The starting design is an antibody Fv that sits across a stretch of helix and loop on its target, a bacterial RapZ C-terminal domain-containing protein. All structures and outcomes here are computed predictions, and none has been tested in the lab.

Target sequence: MEIIKNGTGRLRVTLFSFGFKHGHPEADLVWDVRFLPNPYWVPALKEYSGLEQEVARYVLDNEAGQEFLRLVEPLVQFTLNHHHRAKREMIRLAIGCTGGRHRSVAVTEFLGRALARRDYCVEVFHRDIDKR

Starting design: VH: EVQLQESGPSLVKPSQTLSLTCSVTGDSITEYLWSWIRKFPGNKLEYMGYIDHKGGTKYHPSLKSRISITRDTSKNQYYLQLNSVTTEDTATYYCARGGLKYWGQGTSVTVSS VL: DIVLTQSPATLSVTPGDSVSLSCRASQSVGRNLHWYQQKSHESPRLLIKYTSMRESGIPSRFSGSGSGTDFTLSINSVETEDFGMYFCQQRLNLLPTFGGGTKLEIK

Predicted starting complex, target first:
Amino acid sequence: MEIIKNGTGRLRVTLFSFGFKHGHPEADLVWDVRFLPNPYWVPALKEYSGLEQEVARYVLDNEAGQEFLRLVEPLVQFTLNHHHRAKREMIRLAIGCTGGRHRSVAVTEFLGRALARRDYCVEVFHRDIDKR
Amino acid sequence: EVQLQESGPSLVKPSQTLSLTCSVTGDSITEYLWSWIRKFPGNKLEYMGYIDHKGGTKYHPSLKSRISITRDTSKNQYYLQLNSVTTEDTATYYCARGGLKYWGQGTSVTVSS
Amino acid sequence: DIVLTQSPATLSVTPGDSVSLSCRASQSVGRNLHWYQQKSHESPRLLIKYTSMRESGIPSRFSGSGSGTDFTLSINSVETEDFGMYFCQQRLNLLPTFGGGTKLEIK
């Protein structure tokens, strides 16, 4: 009997944003980013989402945002690498803010790009981005 | 519900300044971004620029030397001025709220001698 | 500037046909690509935001797909009220650009 080597032994990562007011997510790890600046209170930004560059800059281009990203990115990589070595097949990471439209979306997009650049098998989606 | 209505001249002579008004009801212009867009003959759309909640502006680079967007918060109106117009500025002009879901009806402007 | 190129320029169809409209960006816009419909003598109407999210009140026969630089608006079983112009729009920064449009007309 021939053993067929599977080329898909990679950890599948689901990374998604959510709003706490729309219910707690089903996820293995959850980060609450409500400590970041809230674009909702900026009239020019509130009708947009964390998918707009200007909203993402407001959320992330500040001392707290940059410090958080510097700390969380290596922690996530460490966590994913060790789960992969332990033969885990899938892990779900959720990033939350109040509405799930601005802060959590911006952070999720940043982390998704960072993980993709490092060849993680990552799927990104935004659970509550179109909700009130 | 927000409503936007453009007003101004339908005919402007070359080298003059085009001046348009957007009257807004249902929202304060001190909230959101407020935009001007135009549609040329042949159905090409061009985003011209916006005014923000603090009166700050940002313009498309191709128009930067000729365009001015201003506002009067007491009238809940914002304005477009386009200097030194040519026949190539003939278009339908729209005002719209920043997310471009809510648009005015548009006003047709012809630049002709 | 991010240039959006739409094709075809004109699409002639019979009601009931299914169609796809293409929009290509000169550089990646991620998923920040939106679709508008404009009928004669009307203002543009937002159909699809962020590639695939239908705006409230838009019929389910409209759908969007794509990412990065290549995007598609699909209309499943075109109805008579669907004829008109369709524009894609990106706003990766807060200065959007529009595609040149596709005219959907009756055959």

Numbering runs sequentially along each chain. Heavy-chain Tyr32, Leu33 and His53 cover the target between Pro43 and Tyr48, while heavy-chain Gly98 and Gly99 make backbone hydrogen bonds to target Tyr48 and Glu47. Light-chain Asn32, Tyr50 and Arg91 converge on target Glu52, and light-chain Leu94 rests against target Tyr48 and Glu54. Each variant is built on the best design so far and compared with it, and only improvements are kept.

Light-chain Tyr50Arg/Leu92His/Leu94Tyr is predicted to be a far poorer binder than the starting design. Tyr50 normally hydrogen-bonds to target Ser49 and Glu52, and the leucines lie against target Gln53, Tyr48 and Glu54. The variant cannot be placed reliably on the target, and no single mutation can be blamed.

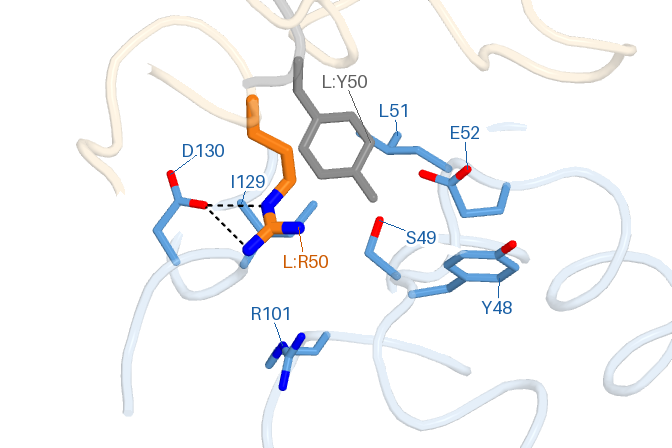
Light-chain Tyr50Arg near target Ser49, Leu51 and Glu52, with the old side chain in gray, the new one in orange and target residues in blue. Dashes in these pictures mark polar contacts in a single prediction; only those that persist from model to model count as bonds in the text.

Light-chain Arg91Pro greatly weakens predicted binding. This CDR-L3 arginine lies against target Tyr48 and forms a salt bridge with Glu52. Proline has neither the reach nor the charge for that job and may also distort the loop, which could explain why no convincing complex emerges.

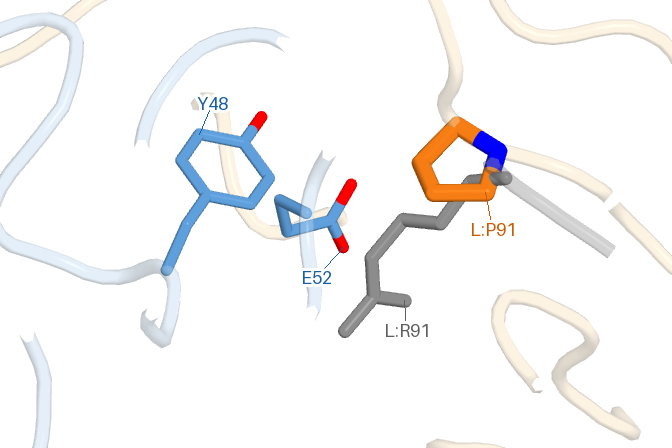
Light-chain Arg91Pro beside target Tyr48 and Glu52.

With heavy-chain Tyr32Val/Gly98Ile and light-chain Lys49Arg, modelled affinity falls sharply. The original residues supply, respectively, a backbone hydrogen bond to target Pro43, another to Tyr48 and a salt bridge to Asp130. Branched isoleucine may crowd a spot that suits glycine, but without a trustworthy pose or separate tests, that is a guess.

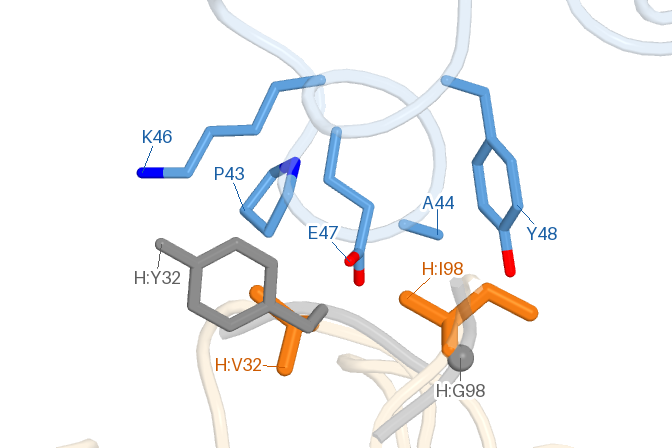
Heavy-chain Tyr32Val/Gly98Ile, overlaid on the earlier design's pose, with target Pro43, Glu47 and Tyr48.

Heavy-chain His53Tyr is expected to bind less well than the starting design. In CDR-H2, the histidine touches target Pro43 and Ala44. The larger tyrosine ring keeps both and also reaches target Val42, so the contacts do not explain the decline.

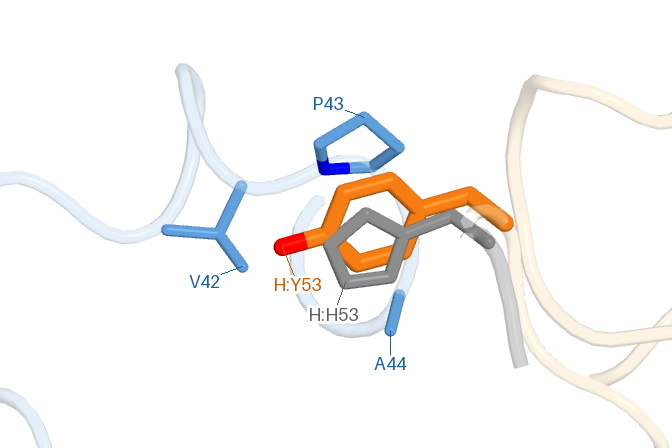
Heavy-chain His53Tyr with target Val42, Pro43 and Ala44.

Light-chain Gly30Ser strengthens predicted binding and is carried forward. Neither residue makes a lasting contact from this CDR-L1 position, but others shift. Light-chain Asn32 gives up its hydrogen bond to target Glu52 and settles against Leu51, while light-chain Leu94 gains contact with target Glu52 and a backbone hydrogen bond to Glu54. Serine is less flexible than glycine, so it may help indirectly by steadying the loop.

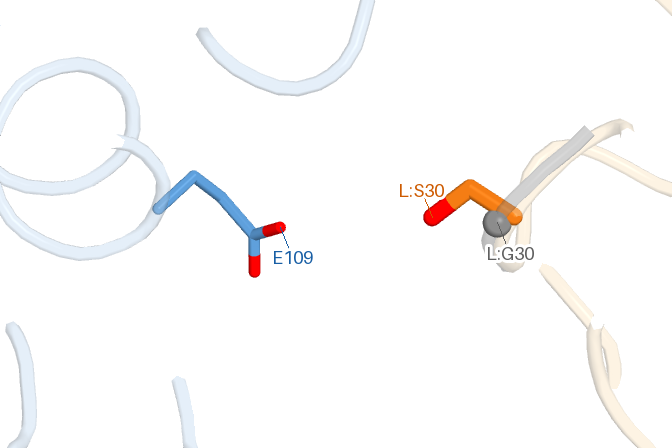
Light-chain Gly30Ser with target Glu109.

After heavy-chain Thr30Leu and light-chain Asn32Tyr/Leu92Glu, computed affinity drops steeply. Heavy-chain position 30 only grazes target Pro43 either way, and light-chain Tyr32 keeps the hydrogen bond to target Leu51. Light-chain Glu92, however, loses the backbone bond to target Gln53, perhaps because its charge is unwelcome on this acidic surface. The heavy chain also sheds contacts with target Pro43, Ala44 and Tyr48.

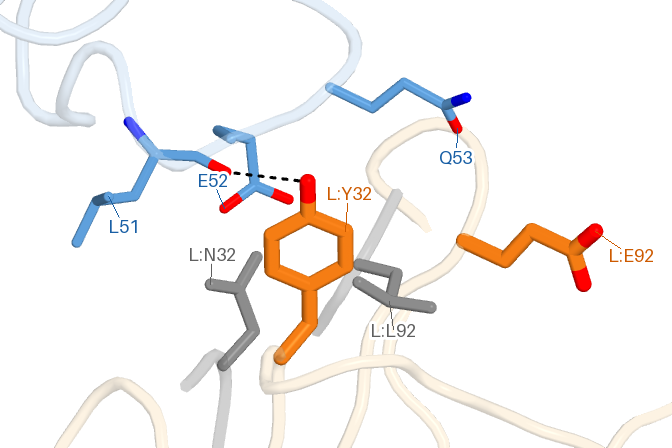
Light-chain Asn32Tyr/Leu92Glu with target Leu51, Glu52 and Gln53.

Heavy-chain Glu31Gly with light-chain Tyr50Leu/Arg91Ile is predicted to be a much poorer binder than the best design so far. Together these remove the side chains that form salt bridges with target Lys46 and Glu52 and hydrogen-bond to Ser49 and Glu52. No dependable pose remains, plausibly because hydrocarbon side chains cannot satisfy the target's carboxylate.

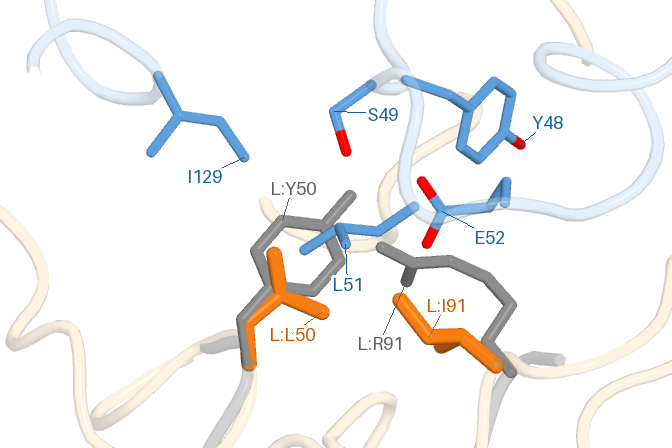
Light-chain Tyr50Leu/Arg91Ile, overlaid on the earlier design's pose, with target Tyr48, Ser49 and Glu52.

Heavy-chain Glu31Asp/His53Tyr with light-chain Asn32Ser severely weakens modelled binding. Heavy-chain Asp31 preserves the salt bridge to target Lys46, but heavy-chain Tyr53 lacks the hydrogen bond that histidine now makes to the backbone of target Ala44. Light-chain Ser32 bonds to target Glu52 instead of Leu51, and light-chain Leu94 loses its recently gained contacts. His53Tyr, unfavorable alone, probably contributes.

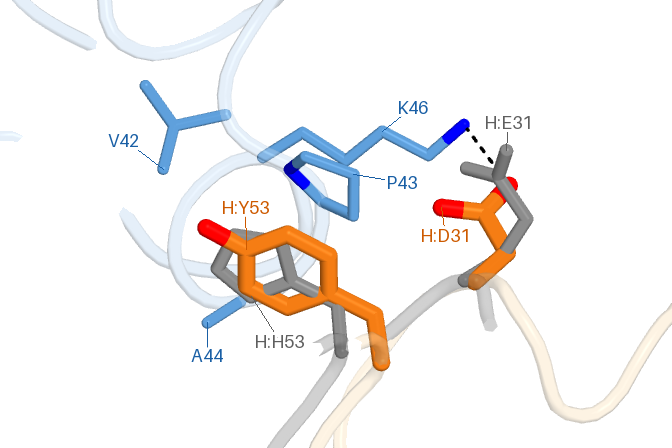
Heavy-chain Glu31Asp/His53Tyr with target Pro43, Ala44 and Lys46.

Following light-chain Tyr50Trp, predicted affinity decreases. Tryptophan at this CDR-L2 position still hydrogen-bonds to target Ser49 and touches Leu51, and it adds contact with Ile129. It no longer touches or bonds to target Glu52, though, suggesting that tyrosine's hydroxyl is worth more here than a larger ring.

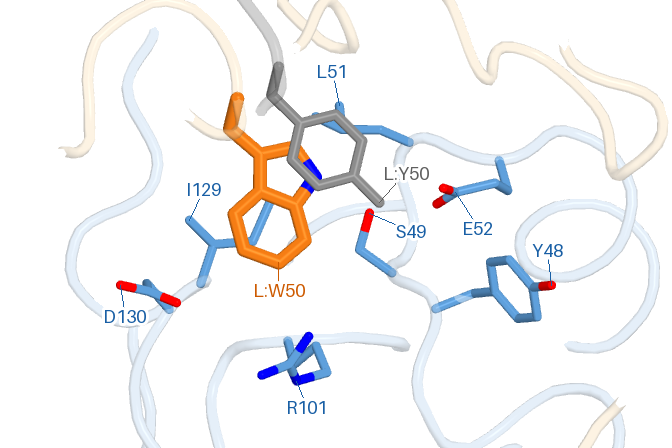
Light-chain Tyr50Trp with target Ser49, Leu51, Glu52 and Ile129.

Light-chain Arg91Pro, now in the design carrying Gly30Ser, is expected to be a far poorer binder. Without the arginine's salt bridge to target Glu52 and its contact with Tyr48, the antibody again finds no well-defined position. The serine apparently cannot compensate.

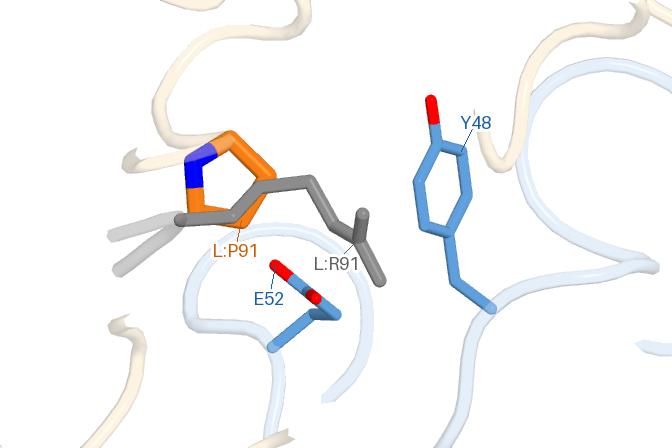
Light-chain Arg91Pro with target Tyr48 and Glu52.

Heavy-chain Gly99Pro with light-chain Met53Ile/Leu94Phe strengthens computed binding, and all three are kept. In CDR-H3, Pro99 exchanges a backbone hydrogen bond to target Glu47 for packing against Glu47 and Tyr48. Light-chain Phe94 retains leucine's contacts and extends to target Leu45, while light-chain Ile53 touches target Asp130 instead of Ile129. The added nonpolar packing may outweigh the heavy chain's lost contacts with target Lys46, salt bridge included, and its lost hydrogen bond to Tyr48. No mutation can be credited individually.

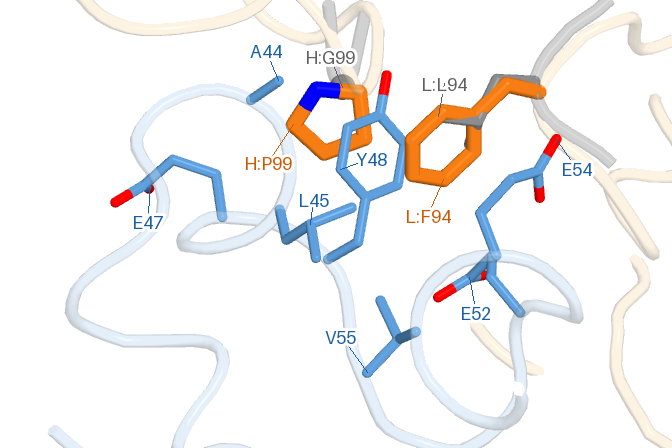
Light-chain Leu94Phe and heavy-chain Gly99Pro with target Leu45, Glu47, Tyr48 and Glu54.

With heavy-chain Asp52Asn/Gly98Lys and light-chain Tyr50Ile, expected affinity plunges. Heavy-chain Asp52 and Gly98 only brush the target, whereas light-chain Tyr50 hydrogen-bonds to target Ser49 and Glu52. Losing the tyrosine and adding bulk at the glycine could both matter, but the pose is too uncertain to read.

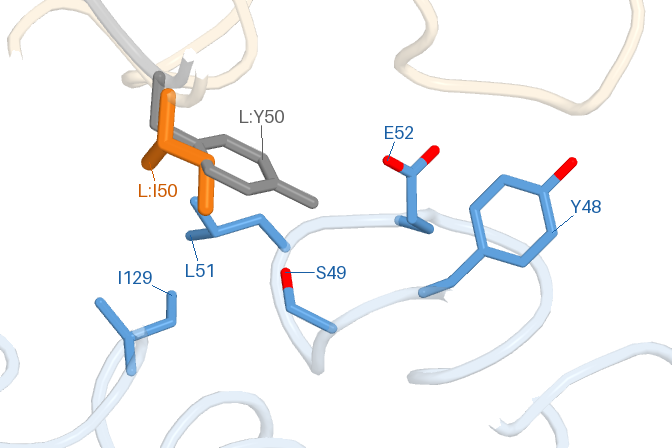
Light-chain Tyr50Ile with target Ser49, Leu51 and Glu52.

Light-chain Phe94Tyr is predicted to be a poorer binder than the best design so far. Tyrosine keeps all of phenylalanine's contacts and adds a hydrogen bond to the backbone of target Ala44, so contacts alone do not account for this. Possibly, stripping water from the hydroxyl costs more than the bond repays.

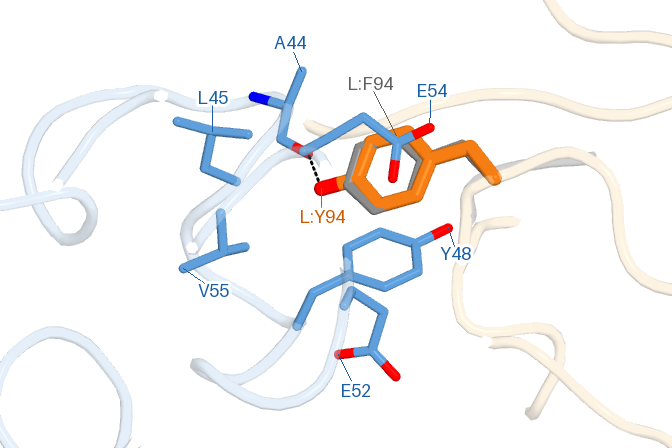
Light-chain Phe94Tyr with target Ala44, Leu45 and Tyr48.

Light-chain Asn32Ser leaves modelled binding essentially unchanged, so asparagine stays. In the current design, it hydrogen-bonds to both target Glu52 and the Leu51 backbone, and the shorter serine keeps only the former. A new hydrogen bond from light-chain Ser30 to target Glu109, plus contact between light-chain Tyr50 and target Ile129, may make up the difference.

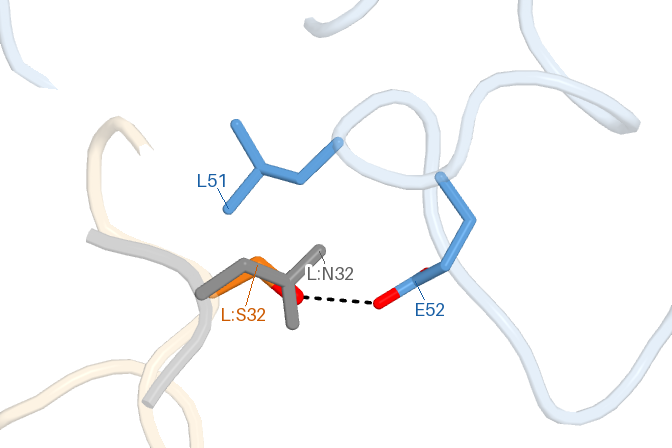
Light-chain Asn32Ser with target Leu51 and Glu52.

After heavy-chain Tyr32Trp, predicted affinity holds about steady, and the mutation is not kept. This CDR-H1 residue loses its backbone hydrogen bond to target Pro43 but stays against Glu47 and reaches Lys46. Heavy-chain His53 and Gly98 regain hydrogen bonds to target Ala44 and Tyr48, in what looks like an even trade.

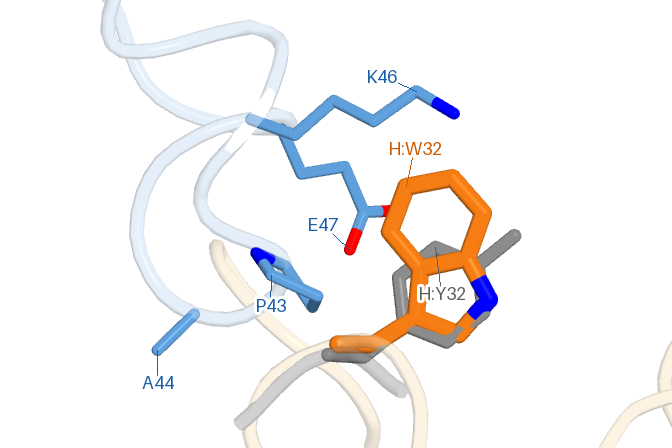
Heavy-chain Tyr32Trp with target Pro43, Lys46 and Glu47.

Heavy-chain Tyr32Asn is expected to bind on par with the best design so far, which keeps its tyrosine. Asparagine replaces the bond to target Pro43 and the packing against Glu47 with a hydrogen bond to Glu47, and heavy-chain Gly98 again bonds to target Tyr48. An aromatic ring seems optional here.

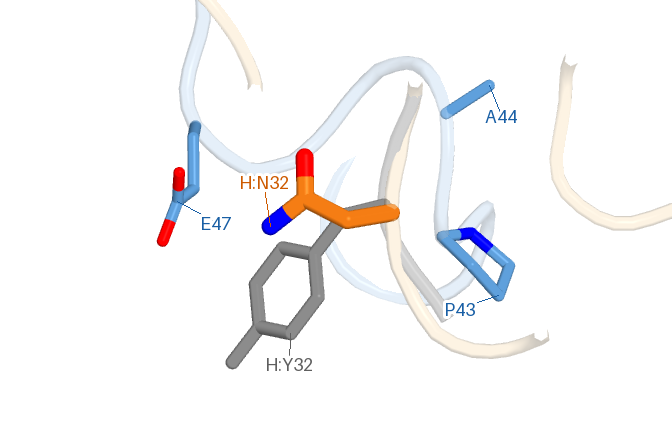
Heavy-chain Tyr32Asn with target Pro43, Ala44 and Glu47.

Heavy-chain Gly98Arg greatly weakens predicted binding. Where glycine hardly meets the target, arginine lies against target Tyr48 and hydrogen-bonds to it. Yet backbone hydrogen bonds disappear between heavy-chain Tyr32 and target Pro43, and between light-chain Phe94 and target Glu54. Despite some new packing elsewhere, making room for the long side chain may shift both chains out of position.

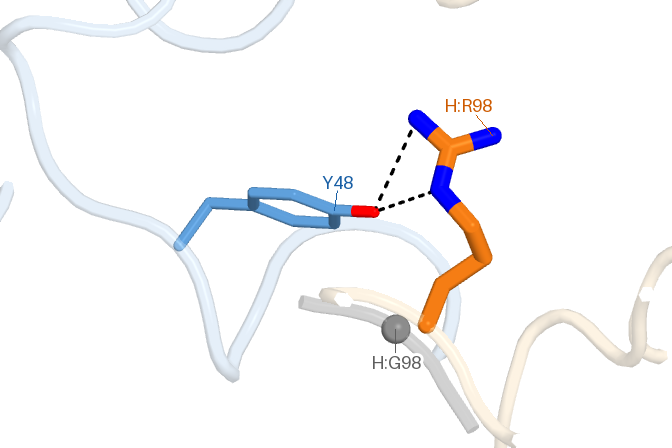
Heavy-chain Gly98Arg beside target Tyr48.

The best design overall combines heavy-chain Gly99Pro with light-chain Gly30Ser/Met53Ile/Leu94Phe. It is predicted to bind far better than the starting design, with a confidently modelled interface.

Final design: VH: EVQLQESGPSLVKPSQTLSLTCSVTGDSITEYLWSWIRKFPGNKLEYMGYIDHKGGTKYHPSLKSRISITRDTSKNQYYLQLNSVTTEDTATYYCARGPLKYWGQGTSVTVSS VL: DIVLTQSPATLSVTPGDSVSLSCRASQSVSRNLHWYQQKSHESPRLLIKYTSIRESGIPSRFSGSGSGTDFTLSINSVETEDFGMYFCQQRLNFLPTFGGGTKLEIK

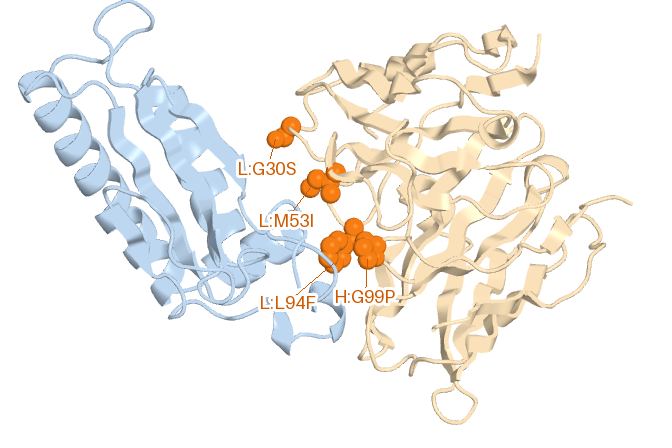
The final complex, with the target in pale blue, the binder in pale orange and side chains that differ from the start as orange spheres.

Against this target, the predictions favor polar partners for its Glu52 and close packing around its Tyr48. Light-chain Arg91 provides both, with a positive charge on a long side chain. Light-chain position 50 prefers tyrosine, which bonds to target Ser49 and Glu52, and every variant replacing either of these binder residues fares worse. Around target Tyr48, light-chain Phe94 and heavy-chain Pro99 supply nonpolar rings, favored as a set with light-chain Ile53. Serine at light-chain position 30 appears to help indirectly.

The predictions also favor keeping glycine at heavy-chain position 98 and histidine at heavy-chain position 53. There is more freedom at heavy-chain position 32, which accepts tyrosine, tryptophan or asparagine, and at light-chain position 32, where either asparagine or serine serves as a small polar partner. The changes to avoid are those that strip target Glu52 of its arginine or tyrosine partner, add bulk at heavy-chain position 98, or put tyrosine at heavy-chain position 53 or light-chain position 94, even where they create an extra contact.